# Designing a minibinder for a stress-response A/B barrel protein

Let's begin with the surface our binder covers: a helical patch and its neighbouring loops, where hydrophobic side chains and prolines lie among charged groups, along with a greasy N-terminal stretch. It belongs to a stress-response A/B barrel domain-containing protein.

Here is the target: MKKLLLFTLILLSTYTVNAQQEKHKPVLRHVVMFGWKEGTDAAYINKVVTALSDLKHKIPTIKSFEWGTNNSPENLNNGLTHCFILTFSSESDRDAYLIHPDHKAFVALLNPAPEKVTVFDYWANK

And here is our starting minibinder, 77 residues in four helices: SYEELAEEMKKVFKGMTKDELKTAIKILFKEVGMEAKPEDFRGMNYDSLGAAVILIYASMTDEQQEKAAKKIEKALQ

Predicted structure:
Amino acid sequence: MKKLLLFTLILLSTYTVNAQQEKHKPVLRHVVMFGWKEGTDAAYINKVVTALSDLKHKIPTIKSFEWGTNNSPENLNNGLTHCFILTFSSESDRDAYLIHPDHKAFVALLNPAPEKVTVFDYWANK
Amino acid sequence: SYEELAEEMKKVFKGMTKDELKTAIKILFKEVGMEAKPEDFRGMNYDSLGAAVILIYASMTDEQQEKAAKKIEKALQ
């Protein structure tokens, strides 16, 4: 059994088939917001944004990626200035993303860490 | 497609325990020069661990995949 697992893993790495489109499936949103200490270098912030954006190209289970900066006039952002929204097909895909080595490498780039981090995950409704 | 690859690999993982999946993930991490820590597994159920093995394996080079697969096989004997 376990020796068959090794051969199966090797063979599957070279296998390809056509994907079928799935419609009307709910999606999981992984929403991350950062706030920065005043005086944080803009070049550093841009490096973080770029590194997180690059994960979409490295991790195929990220179905979509978008980000932006707060422009709400209500002053209710609680110091959070940057928002990133990643879309996954399942909780297990989101969990695999969180442990992925490229994600861990991204987390290691957060030095200094953002002053504020808020994460909010949800299944998208209607 | 990744989705079809993932479905086939899930069939293979049906015979593996959660501990064996965690062992596989640790080996995959070391192959790419990283260390998996206990907190990395917090909150992961069986399906999440399986998804992680597939995703990390699929992101590796052919050489890394071959080396990791051999090490995983040996560790699970």

Every structure and binding effect we discuss is predicted by computation rather than measured. Substitutions are always in the binder, and we compare each mutant with the running best, initially this starting design.

## 1. F29->D/E73->Y

F29, on helix 2, rests against target I99, P101 and K104, while E73, on helix 4, meets target K3 and L6. The mutant scores far below the start, with no reliable placement on the target. Putting a carboxylate against a largely nonpolar patch is a plausible cause, though we cannot separate the substitutions.

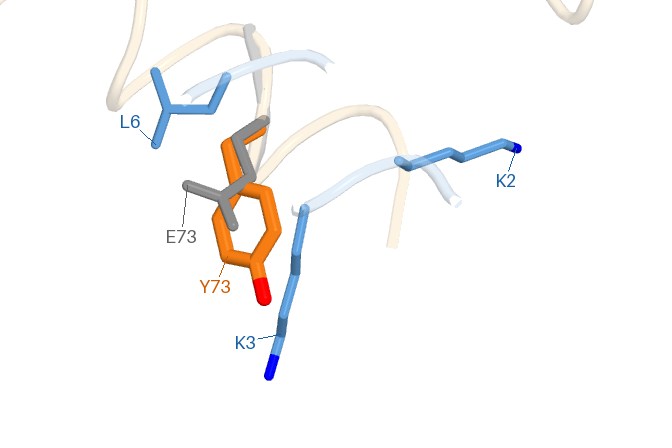
E73->Y overlaid on the earlier pose, with the old side chain gray, the new one orange, and target K2, K3 and L6 blue. Dashes in these pictures mark polar contacts in a single prediction; a bond that most other predictions lack is treated as absent in the text.

## 2. L55->M/I56->H

On helix 3, L55 nestles among target I59, P60, A96 and H100, and I56 touches target H100 and P101. We get a large predicted loss and an uncertain binding mode. Polar histidine and flexible methionine may fit here less snugly than branched hydrocarbons.

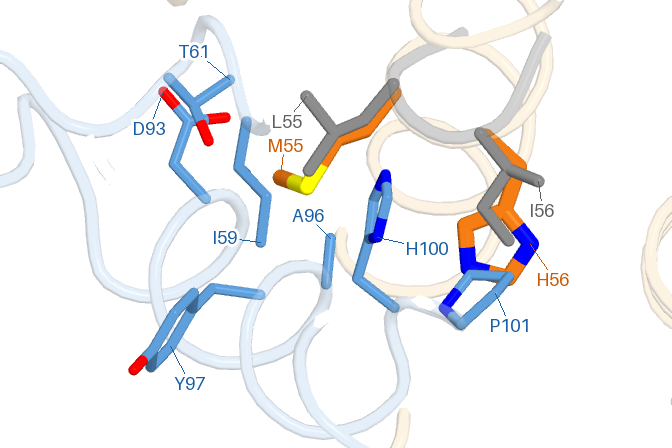
L55->M/I56->H with target I59, T61, D93, A96, Y97, H100 and P101.

## 3. L5->F/F29->L

L5, on helix 1, touches target L12, and F29 covers target I99, P101 and K104. This pair is predicted to be advantageous and becomes the running best. Both new side chains keep those partners. Binder M34 gains target A105, although some contacts go, including binder S59's hydrogen bond to target H100. Either substitution might improve the hydrophobic fit.

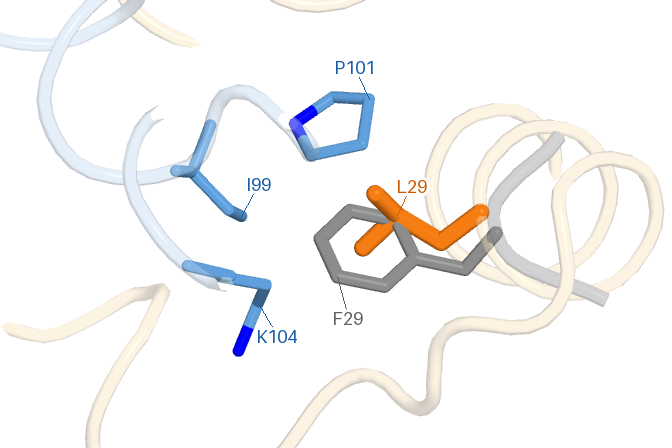
F29->L beside target I99, P101 and K104.

## 4. E20->D/S59->K/M60->L/D62->E

S59, ending helix 3, only grazes target H100 and P101; the other residues have no lasting partners. The mutant ranks higher, so we carry all four substitutions forward. K59 now lies against target H100 and forms a salt bridge with target D102, while binder F5 gains target Y15. The charge pair is the likeliest explanation, though it is not tested alone.

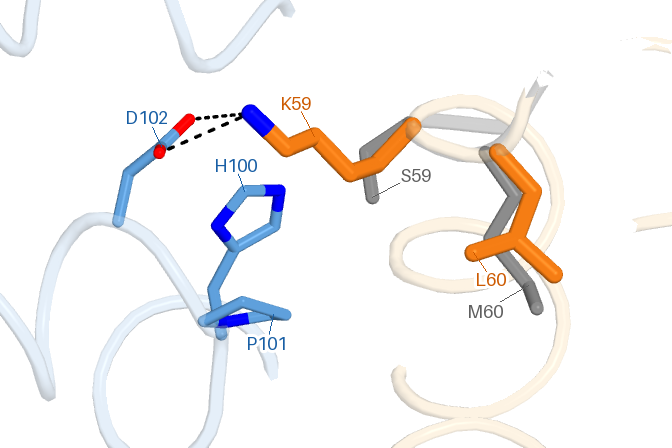
S59->K/M60->L with target H100, P101 and D102.

## 5. D20->M/K59->Q

D20, on helix 2, makes no regular contact, whereas K59 engages target H100 and D102. The predicted loss is large, and no dependable arrangement emerges. Neutral glutamine cannot form the salt bridge, which may matter, but methionine could contribute too.

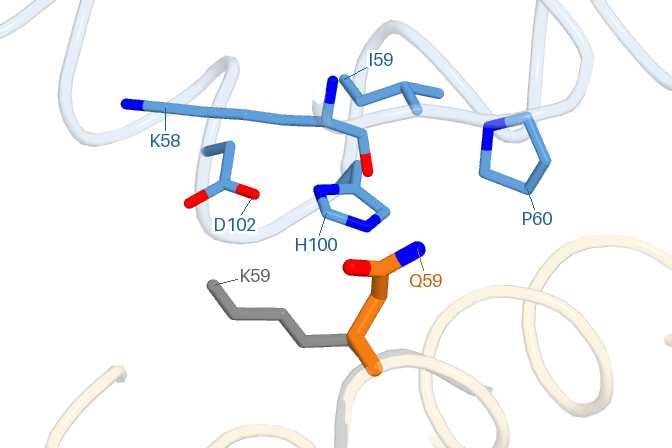
K59->Q overlaid on the earlier pose, near target K58, H100 and D102.

## 6. E3->Q/A51->L/L55->F/K59->H

E3 and K59 pair with target K63 and D102, respectively. On helix 3, A51 touches target S92, and L55 sits by target P60 and A96. This mutant ranks far lower and cannot be placed with confidence. Crowding along helix 3 and weakened charge pairing are both possible reasons.

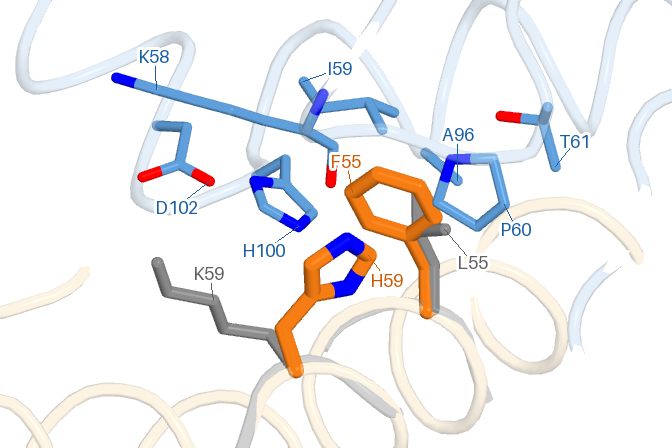
L55->F/K59->H overlaid on the earlier pose, near target P60, A96, H100 and D102.

## 7. L29->V/L55->F

L29 leans on target I99 and P101, and L55 on target I59, P60, A96 and H100. The combination is predicted to be severely damaging. V29 scarcely reaches its partners, F55 moves to target P60 and T61, and the binder shifts, losing its salt bridge to target K63. Valine may be too short, phenylalanine too bulky, or both.

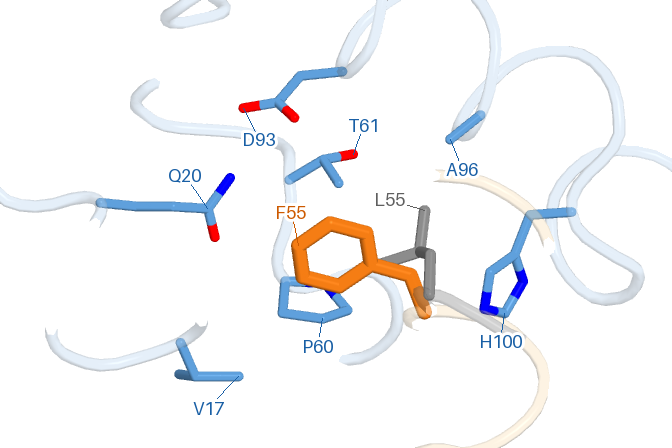
L55->F among target P60, T61, D93, A96 and H100.

## 8. Y2->L

Y2 begins helix 1, lying against target V17, P60 and T61. Leucine scores below the running best. It touches target S90 instead, the binder moves, and binder E3 loses target K63. The broad aromatic ring probably helps hold this end in position.

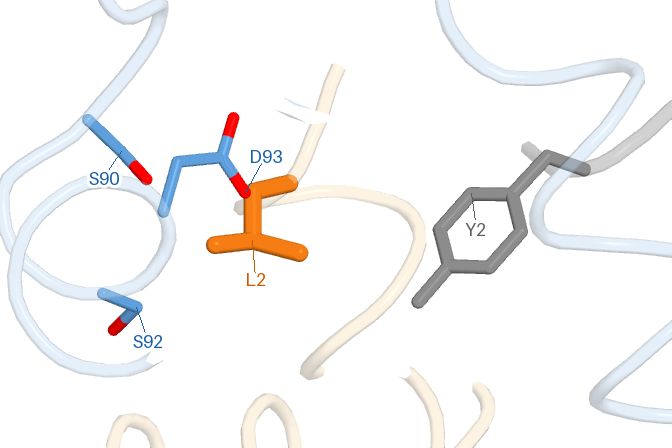
Y2->L with the old binder overlaid on the new pose, near target S90, S92 and D93.

## 9. D20->E/K59->S

Here we restore two starting residues. D20 has no steady partner, while K59 meets target H100 and D102. The result is a predicted loss. E20 stays unengaged, and S59 merely brushes target H100 and P101. Since position 20 keeps its charge, the missing salt bridge is the likelier cause.

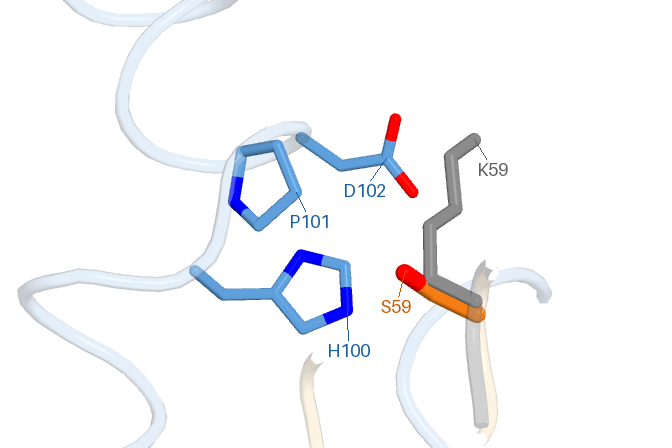
K59->S beside target H100, P101 and D102.

## 10. V32->M

V32, on helix 2, sits against target P101. With methionine, the design ranks lower. That contact survives and binder M44 gains target I99, but binder L29 loses it. Perhaps the longer side chain disturbs its neighbour's packing.

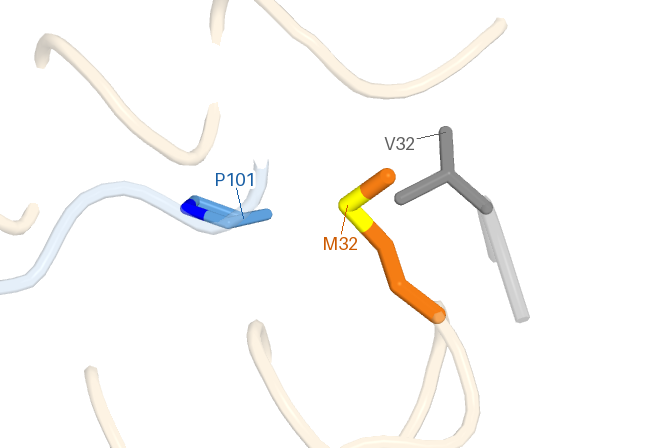
V32->M beside target P101.

## 11. Y2->F/E73->M

Y2 contacts target V17, P60 and T61, while E73 just skims target L4. This pair is predicted to be damaging. F2 retains P60 and T61 but loses V17, M73 finds no stable partner, and binder S48 stops packing against target S92. Tyrosine's hydroxyl may help, though losing glutamate could matter as well.

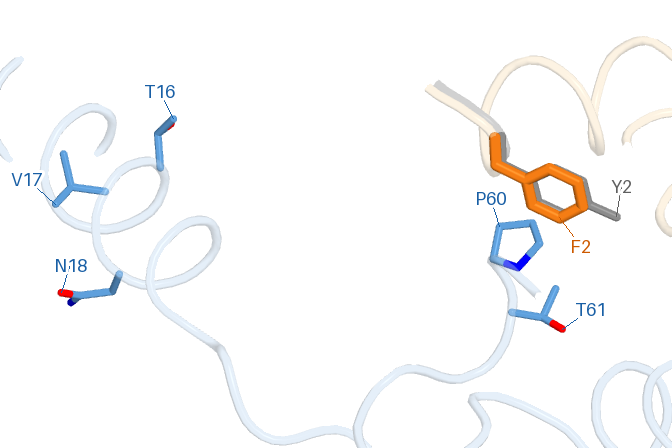
Y2->F with target T16, V17, N18, P60 and T61.

## 12. E3->F

E3, on helix 1, forms the salt bridge to target K63. Phenylalanine is predicted to be tolerated, ranking about level, and we keep glutamate. F3 gives up the bridge and only brushes target P60, suggesting that this charge pair contributes little.

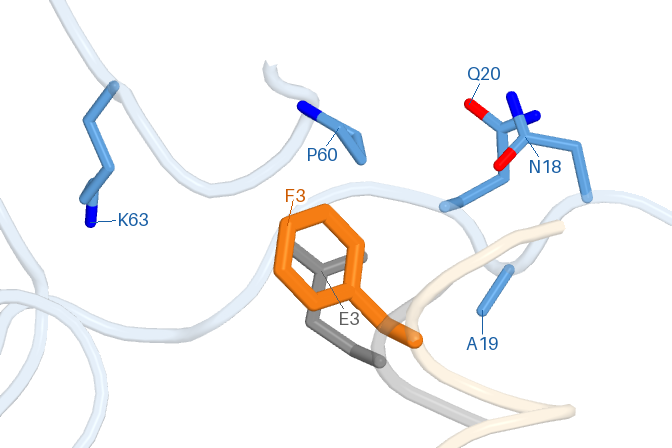
E3->F with target N18, A19, Q20, P60 and K63.

## 13. K14->A/D20->E/L29->P/K59->S

K14 and D20 lack persistent contacts; L29 touches target I99 and P101, and K59 pairs with target D102. The mutant scores far below the running best, with no convincing docking. Mutant 9 shares two of these substitutions and suffers less, so I suspect proline, which tends to break helices, although K14->A remains a candidate.

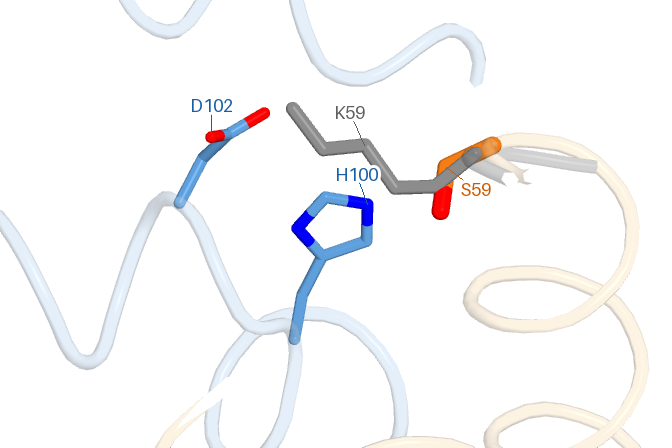
K59->S overlaid on the earlier pose, near target H100 and D102.

## 14. F13->V

In the running best, F13 on helix 1 has no consistent target contact. Valine brings a predicted gain, and we carry it forward. V13 has no steady partner either, but binder V12 gains target F7 and I10, and binder M44 gains target I99. The effect looks indirect: removing bulk may let the target's hydrophobic N-terminal helix settle closer.

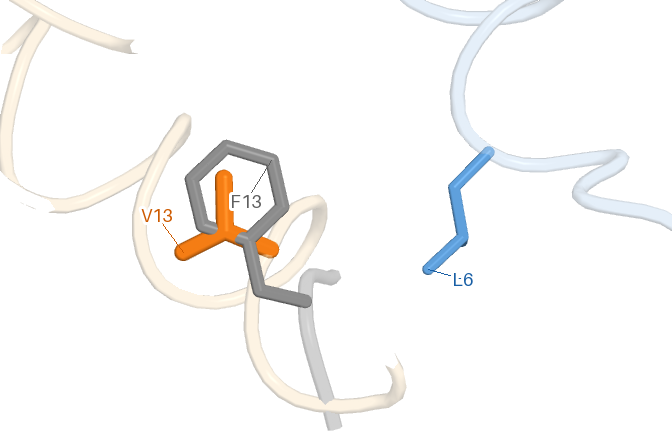
F13->V with target L6.

## 15. A52->F/Q65->Y

A52, on helix 3, faces target A96, while Q65, on helix 4, hardly reaches target L11. This mutant ranks far lower, and its position on the target is unresolved. A close alanine-to-alanine contact probably leaves no room for a ring, but the tyrosine may share the blame.

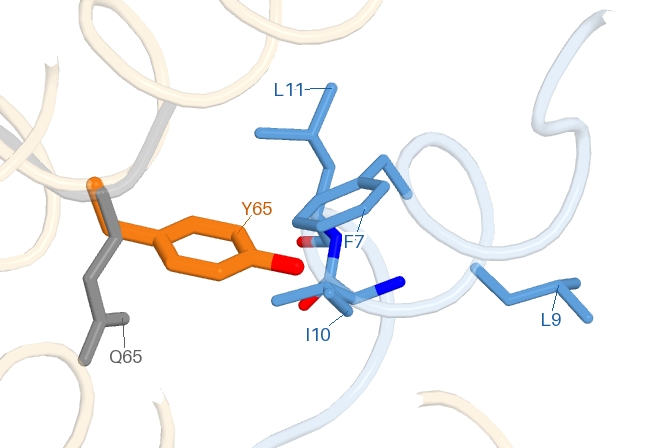
Q65->Y overlaid on the earlier pose, near target F7, L9, I10 and L11.

## 16. L29->M/K70->Q

L29 now touches target P101 and K104; K70, on helix 4, has no regular partner. The pair is predicted to be roughly neutral, so the running best stands. M29 keeps both partners, suggesting that methionine can stand in for leucine. Some packing against target L6, F7 and I10 disappears without evident cost.

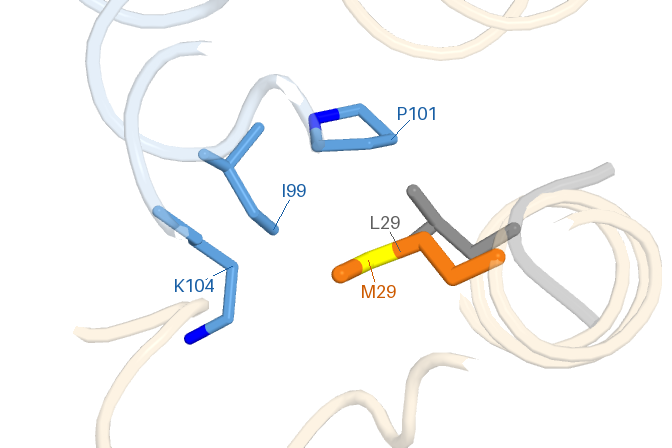
L29->M beside target I99, P101 and K104.

## What this target wants

Our overall best is mutant 14, which carries L5->F/F13->V/E20->D/F29->L/S59->K/M60->L/D62->E. It ranks far higher than the start, with a confidently predicted interface.

Here is its sequence: SYEEFAEEMKKVVKGMTKDDLKTAIKILLKEVGMEAKPEDFRGMNYDSLGAAVILIYAKLTEEQQEKAAKKIEKALQ

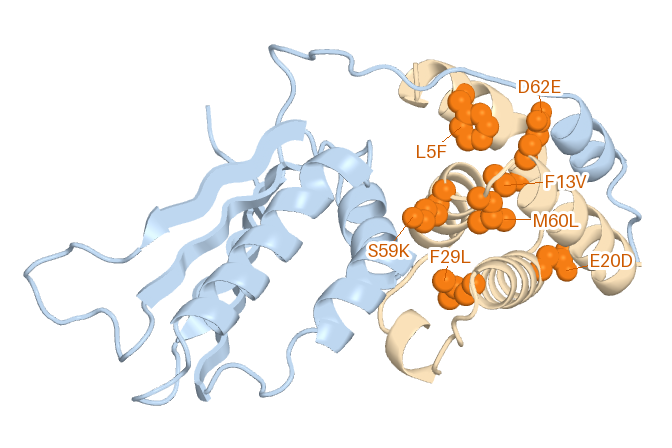
The final complex, with the target pale blue, the binder pale orange, and side chains that differ from the start as orange spheres.

So what do the predictions favor? Along binder helix 3, they favor a close fit: S48 hydrogen-bonding to target D95, small A51 and A52 against target S92 and A96, and branched L55 and I56 against target P60 and P101. At position 59, they favor lysine reaching target D102.

Around target P101, they favor leucine or methionine at binder position 29 and compact valine at 32. On helix 1, they favor tyrosine at 2 against target P60 and T61, and valine over phenylalanine at 13, beside a hydrophobic face meeting target F7 and I10. The salt bridge from binder E3 appears dispensable.

The warnings come mostly from combined substitutions, so treat them as inferences: avoid bulky residues on helix 3's contact face, aspartate or proline at 29, and loss of the positive charge at 59.